# A minibinder for Nocardia FtsQ/DivIB

The target was the cell division protein FtsQ/DivIB from *Nocardia beijingensis*, possibly a single domain of it.

Target sequence: MRTVRIEGAVAVPEQQVRDVLEIPSGRSIFRIDTNAVARRVASIPKVRTARVQRVFPATVRVTVVERTAVLFYDSQDGAHLLDADGVEFAVEPTPIGVPKLITDHPGGADPVTRAAVSVLAIVPPALAVQVSEVAARSISDISLNLKDGRTVLWGGSDDAERKAAVVLPLLTRPGTVFDVSSPNLVTVK

Starting binder, 66 residues: MSKKPSNGGEGDSTYTWEDLLKLWKEMVREAESSSGSSRRAKRELRRQLAIFLDFMKEHEARRRRQ

The target site comprised a helical stretch from Glu161 to Thr172, the following loop and a strand from Val186 to Lys189, with Pro124 and Pro125 nearby. The binder met it with a strand and two helices. Below, residues numbered above 100 belong to the target and the rest to the binder.

All structures, and all gains, losses and ties in binding, were computed rather than measured. Each mutant was built on and compared with the best design so far, called the reference.

## 1. Position 55

Phe55, in the second helix, lay against Glu161, Arg162 and Ala165. When introduced into this binder, Phe55 to Leu improved predicted binding, and the mutant became the reference.

Leucine retained only Glu161, and Phe52 lost Val166, so the contacts did not explain the gain.

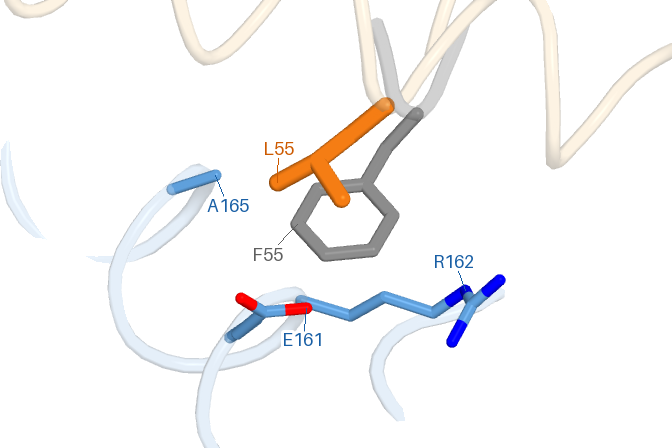
Phe55 to Leu beside Glu161, Arg162 and Ala165, with the old side chain gray, the new one orange and target residues blue. In every panel, a dashed line is a polar contact in that particular model; a bond that most other predictions lack is treated as absent in the text.

## 2. Positions 11, 14, 15 and 26

The changes were Gly11 to Tyr, Thr14 to Ile, Tyr15 to Asp and Glu26 to Gln. In the strand, Thr14 touched Leu185 and Thr187, while Tyr15 covered Leu170, Arg173 and Val188 and hydrogen-bonded to Val186, backbone to backbone. The others made glancing contacts. This mutant was predicted to bind far more loosely.

It could not be placed reliably on the target. Replacing a ring with a short, charged side chain in largely nonpolar surroundings was a plausible cause.

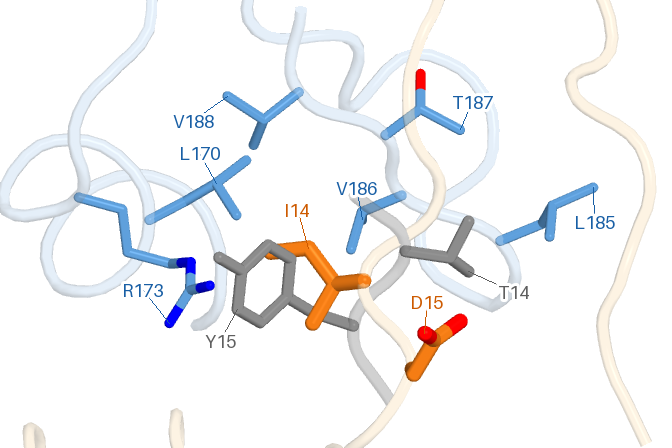
Thr14 to Ile and Tyr15 to Asp near Leu170, Arg173 and Leu185 through Val188.

## 3. Positions 12, 27, 48 and 55

Asp12 to Glu, Met27 to Glu, Gln48 to Glu and Leu55 to Lys came together. Met27, in the first helix, rested on Leu168, Pro169 and Thr172, and Leu55 on Glu161; the others only grazed the target. The computed consequence was much worse binding.

Lys55 formed a salt bridge with Glu161, and Glu12 hydrogen-bonded to Thr187. However, Glu27 left Leu168 and Pro169, and Leu20, Leu23 and Trp24 lost contacts. The new polar interactions apparently could not offset a loosened first helix.

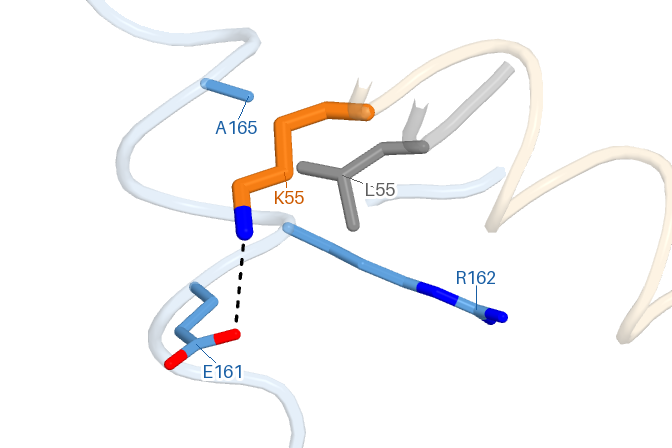
Leu55 to Lys beside Glu161, Arg162 and Ala165.

## 4. Positions 4, 13, 26 and 27

This mutant combined Lys4 to Arg, Ser13 to Val, Glu26 to Arg and Met27 to Thr. Lys4 was free, Ser13 paired with Val188 through its backbone, Glu26 brushed Arg173, and Met27 covered its nonpolar patch. Together, the changes severely impaired predicted binding.

Val13 preserved the pairing, but Thr27 scarcely reached the target, Arg26 brought positive charge near Arg173, and Trp17 lost its hold on Val166 and Pro183. Poorer packing and repulsion may both have contributed.

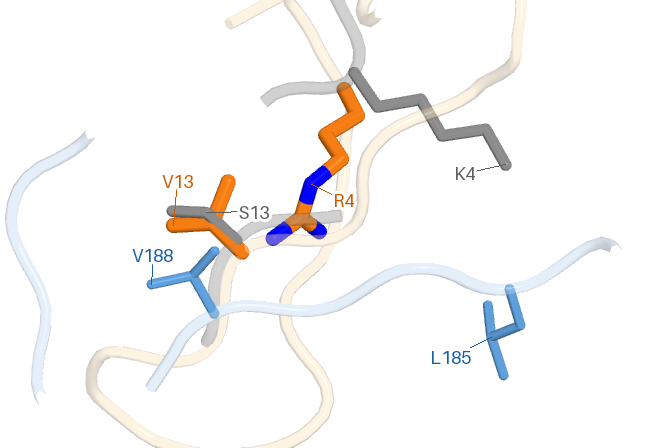
Ser13 to Val and Lys4 to Arg, with Leu185 and Val188.

## 5. Positions 13, 20, 24 and 26

Ser13 to Tyr and Glu26 to Asn accompanied Leu20 to Ser and Trp24 to His. Leu20 sat among Val166, Pro169, Leu170 and Val186. Trp24 lay on Leu168 and Pro169 and hydrogen-bonded to the Ala165 backbone. This mutant was expected to bind far more weakly.

No dependable binding arrangement emerged. Smaller, more polar residues at 20 and 24 probably stripped the interface of its hydrophobic center.

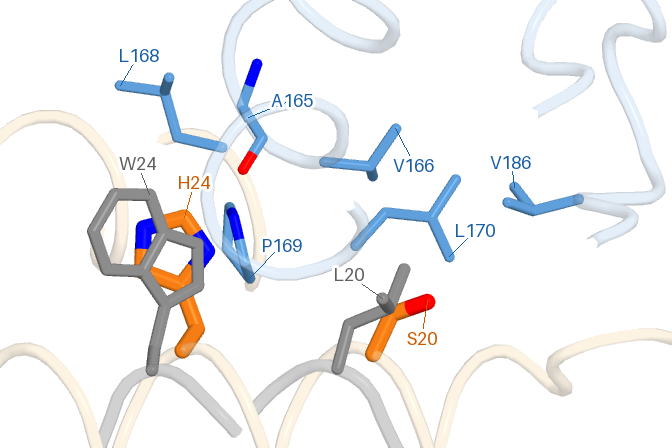
Trp24 to His and Leu20 to Ser near Ala165, Val166, Leu168, Pro169, Leu170 and Val186.

## 6. Positions 12, 13, 37 and 49

The changes were Asp12 to Arg, Ser13 to Thr, Ser37 to Val and Leu49 to Phe. Asp12 skimmed Val188 and Lys189, Ser13 paired with Val188, and the others had no lasting contact. Computed binding improved, and all four were carried forward.

Arg12 leaned on Thr187, Thr13 kept the pairing and Leu55 reached Arg162, although Trp17 lost Asn184 and Trp24 lost Leu168. Threonine favors strands and may have steadied this one, but no change was isolated.

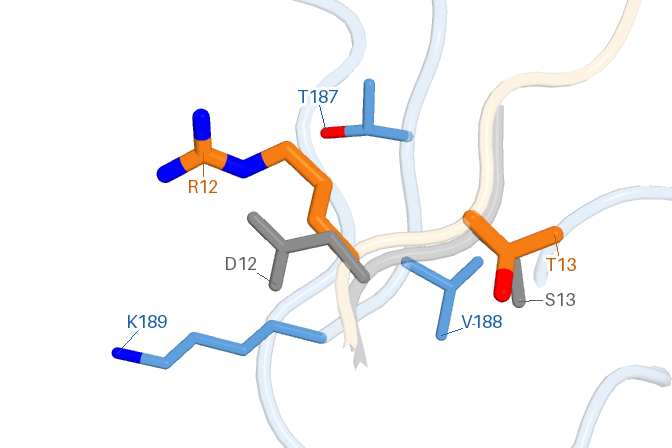
Ser13 to Thr and Asp12 to Arg beside Thr187, Val188 and Lys189.

## 7. Position 15

Tyr15 spanned Leu170, Arg173 and Val188. Introduced alone, Tyr15 to Glu greatly impaired predicted binding.

Glutamate kept the backbone bond to Val186 and gained a salt bridge with Arg173, but lost Val188. Leu20 also lost Val186, and Trp17 its bond to Pro183. Charge pairing seemed a poor substitute for tyrosine's fit.

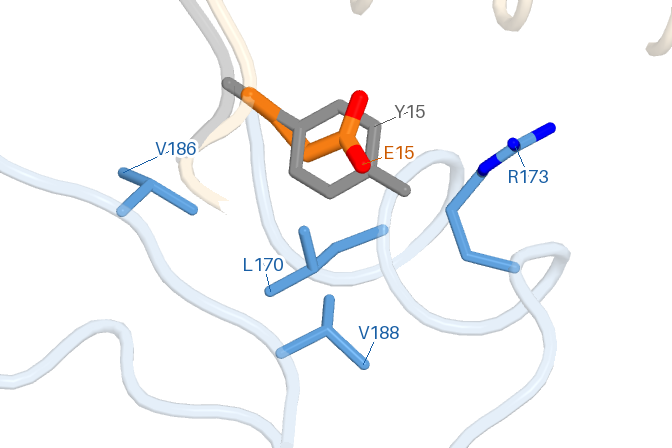
Tyr15 to Glu among Leu170, Arg173, Val186 and Val188.

## 8. Position 54

Asp54, in the second helix, had no persistent target contact. With Asp54 to Arg, the binder was predicted to bind about as well as the reference, which was retained.

Arginine formed a salt bridge with Glu161. Such pairs often add little when they compete with water, as may have happened here.

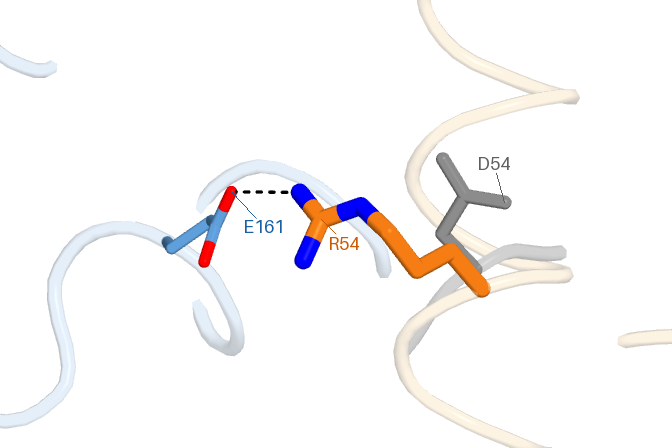
Asp54 to Arg beside Glu161.

## 9. Positions 14, 27, 44 and 60

Thr14 to Ala, Met27 to Leu, Glu44 to Gln and Glu60 to Arg came together. Thr14 touched Leu185 and Thr187, Met27 covered Leu168, Pro169 and Thr172, Glu44 grazed Pro125, and Glu60 was free. The modelled result was better binding, making this the new reference.

Leu27 held Leu168 and Thr172, Gln44 settled against Pro125, and Trp24 regained Leu168. Ala14 touched only lightly, and Arg60 stayed free. Improved helix packing may have been responsible, though no single change could be credited.

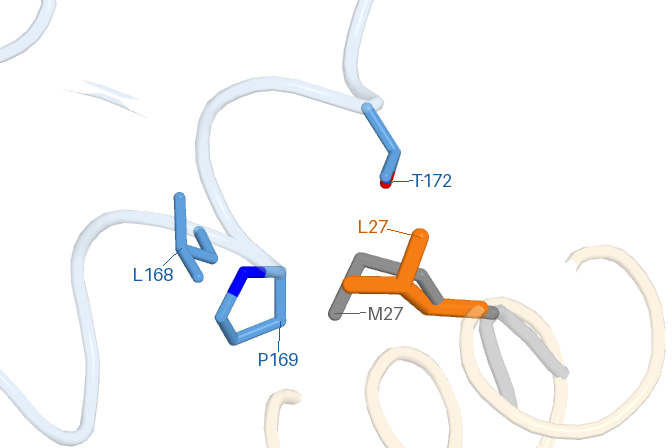
Met27 to Leu beside Leu168, Pro169 and Thr172.

## 10. Positions 14, 15, 51 and 52

The changes were Ala14 to Leu, Tyr15 to Phe, Ile51 to Leu and Phe52 to Gln. Ala14 skimmed the target strand beside the embedded Tyr15, Ile51 touched Glu161, and Phe52 covered Ala165 and Val166. Their introduction sharply impaired predicted binding.

Phe15 and Leu51 preserved the old contacts, and Leu14 reached Leu185. Gln52 hardly met the target, and Trp17 lost Val166 and Pro183. Uncovering Val166 was a likely cost, though the missing tyrosine hydroxyl could also have mattered.

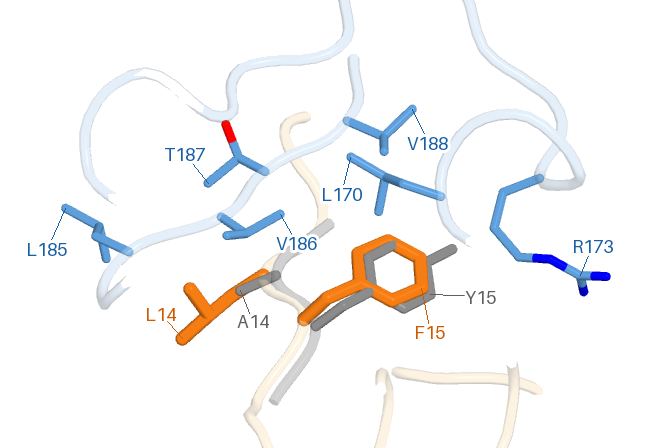
Tyr15 to Phe and Ala14 to Leu near Leu170, Arg173 and Leu185 through Val188.

## 11. Positions 15, 27, 48 and 51

This mutant carried Tyr15 to Trp, Leu27 to Tyr, Gln48 to Ile and Ile51 to Ala. Tyr15 paired with Val186, Leu27 touched Leu168 and Thr172, Gln48 met Pro124, and Ile51 met Glu161. It was predicted to bind much more loosely.

The binder shifted, breaking the backbone bonds to Val186 and Val188 while its second helix found new contacts. The bulkier rings at 15 and 27 may have forced the move.

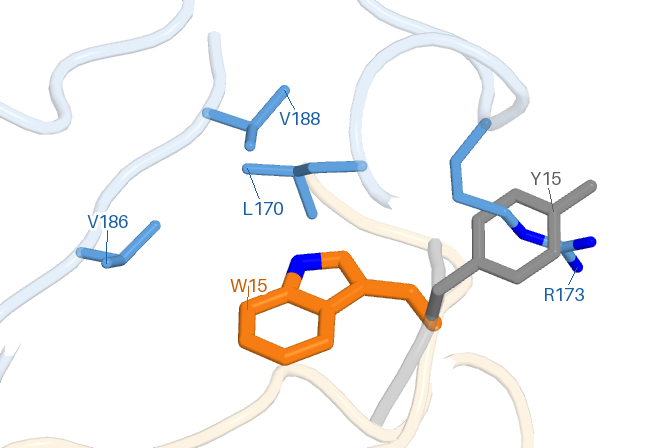
Tyr15 to Trp near Leu170, Arg173, Val186 and Val188, with the old binder overlaid on the new pose.

## 12. Positions 20, 26, 48 and 52

Leu20 to Phe, Glu26 to Leu, Gln48 to His and Phe52 to Tyr were combined. Leu20 filled the nonpolar center, Glu26 brushed Arg173, Gln48 touched Pro124, and Phe52 covered Ala165 and Val166. Computed binding worsened.

Phe20 kept leucine's partners and His48 added Ala164, but Tyr52 only grazed Ala165, and Trp17 lost its bond to Pro183. As with glutamine, a polar group at 52 may have suited this nonpolar surface poorly.

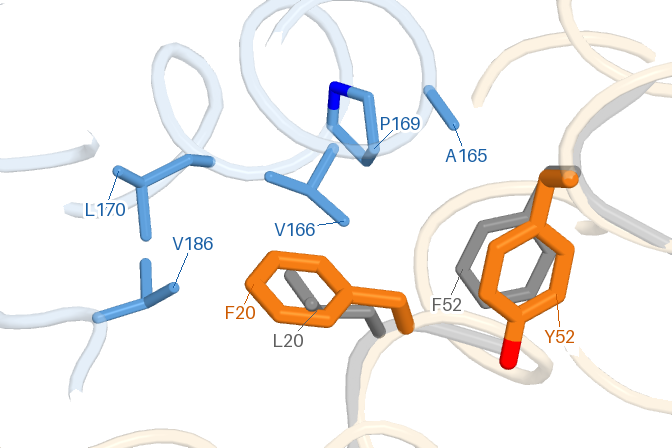
Leu20 to Phe and Phe52 to Tyr near Ala165, Val166, Pro169, Leu170 and Val186.

## 13. Positions 14, 15, 20 and 59

The changes were Ala14 to Phe, Tyr15 to Trp, Leu20 to His and His59 to Thr. Tyr15 and Leu20 both pressed against Leu170, while Ala14 and His59 made only light contacts. Introducing them badly impaired predicted binding.

The binder's placement became uncertain. Crowding along the strand and a polar ring in the hydrophobic center were possible reasons.

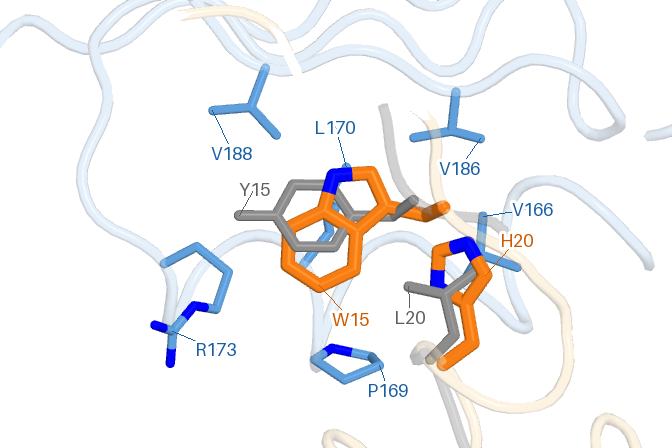
Tyr15 to Trp and Leu20 to His near Val166, Pro169, Leu170, Arg173, Val186 and Val188.

## 14. Position 30

Glu30, in the first helix, made no regular target contact. With Glu30 to Asp, the binder was expected to bind much like the reference, and the change was not kept.

Aspartate also stayed clear of the target and preserved the charge, which probably explained the tie.

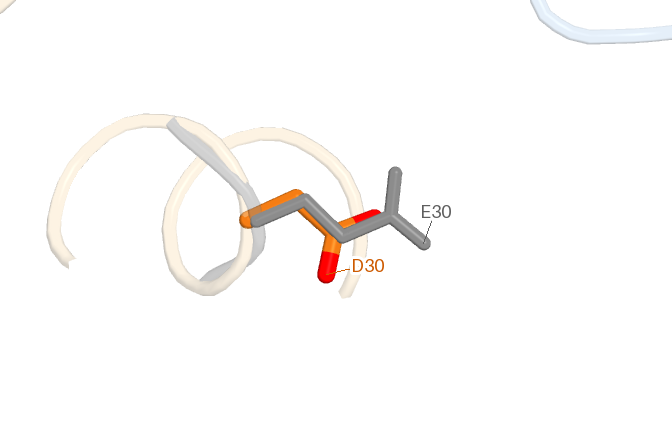
Glu30 to Asp, with no target residue close enough to draw.

## 15. Positions 11, 12, 27 and 58

Gly11 to Phe, Arg12 to Lys, Leu27 to Asp and Glu58 to Arg came together. Gly11 skimmed the target strand, Arg12 touched Thr187, Leu27 covered Leu168 and Thr172, and Glu58 formed a salt bridge with Arg162. Predicted binding fell steeply.

Asp27 paired with Arg173 and Arg58 with Glu161, but Leu23 lost Pro169, Trp24 lost Leu168, and Gln44 lost Pro125. Salt bridges again seemed unable to replace nonpolar packing.

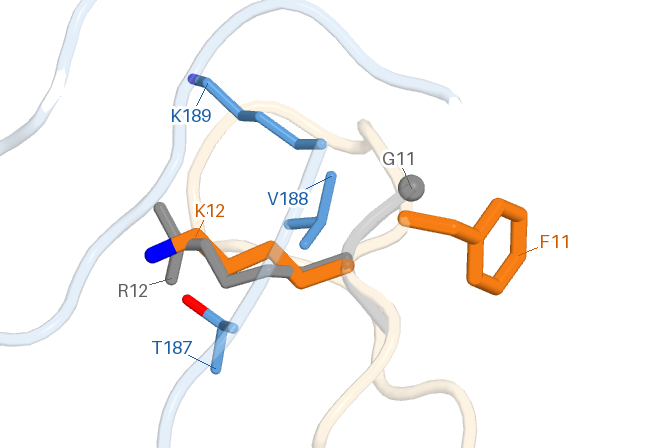
Arg12 to Lys and Gly11 to Phe beside Thr187, Val188 and Lys189.

## What the predictions favored

Mutant 9, which included the changes from mutants 1 and 6, was best overall. It had a confidently modelled interface and was predicted to bind far better than the starting design.

Final sequence: MSKKPSNGGEGRTAYTWEDLLKLWKELVREAESSSGVSRRAKRQLRRQFAIFLDLMKEHRARRRRQ

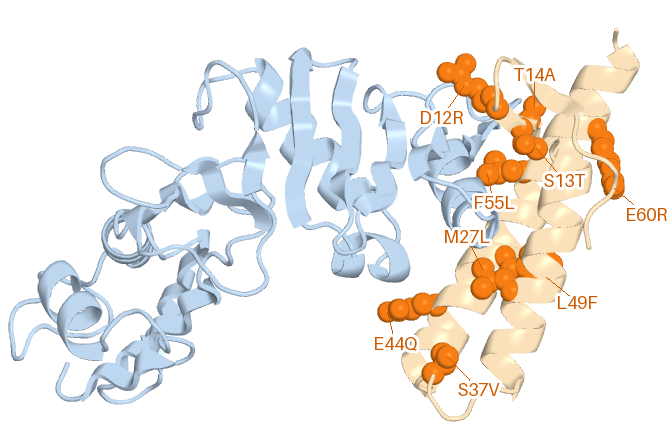
The final complex, with the target pale blue, the binder pale orange and side chains differing from the start as orange spheres.

The predictions favored a binder strand whose residues 13 and 15 paired with the target's Val188 and Val186, with tyrosine at 15 covering Leu170 and Arg173. Every replacement of that tyrosine appeared in a much poorer mutant, although only glutamate was tested alone.

On the target helix, they favored nonpolar side chains: Leu20 in the center, Leu23 and Leu27 alongside, Phe52 over Ala165 and Val166, and leucine rather than phenylalanine at 55. Trp17 and Trp24 combined packing with hydrogen bonds to the target backbone.

The apparent things to avoid were polar residues at 20, 27 and 52, extra bulk that disturbed strand pairing, and salt bridges gained at the expense of packing. Most of this evidence came from combined changes, so it was firmer for the overall pattern than for any one position.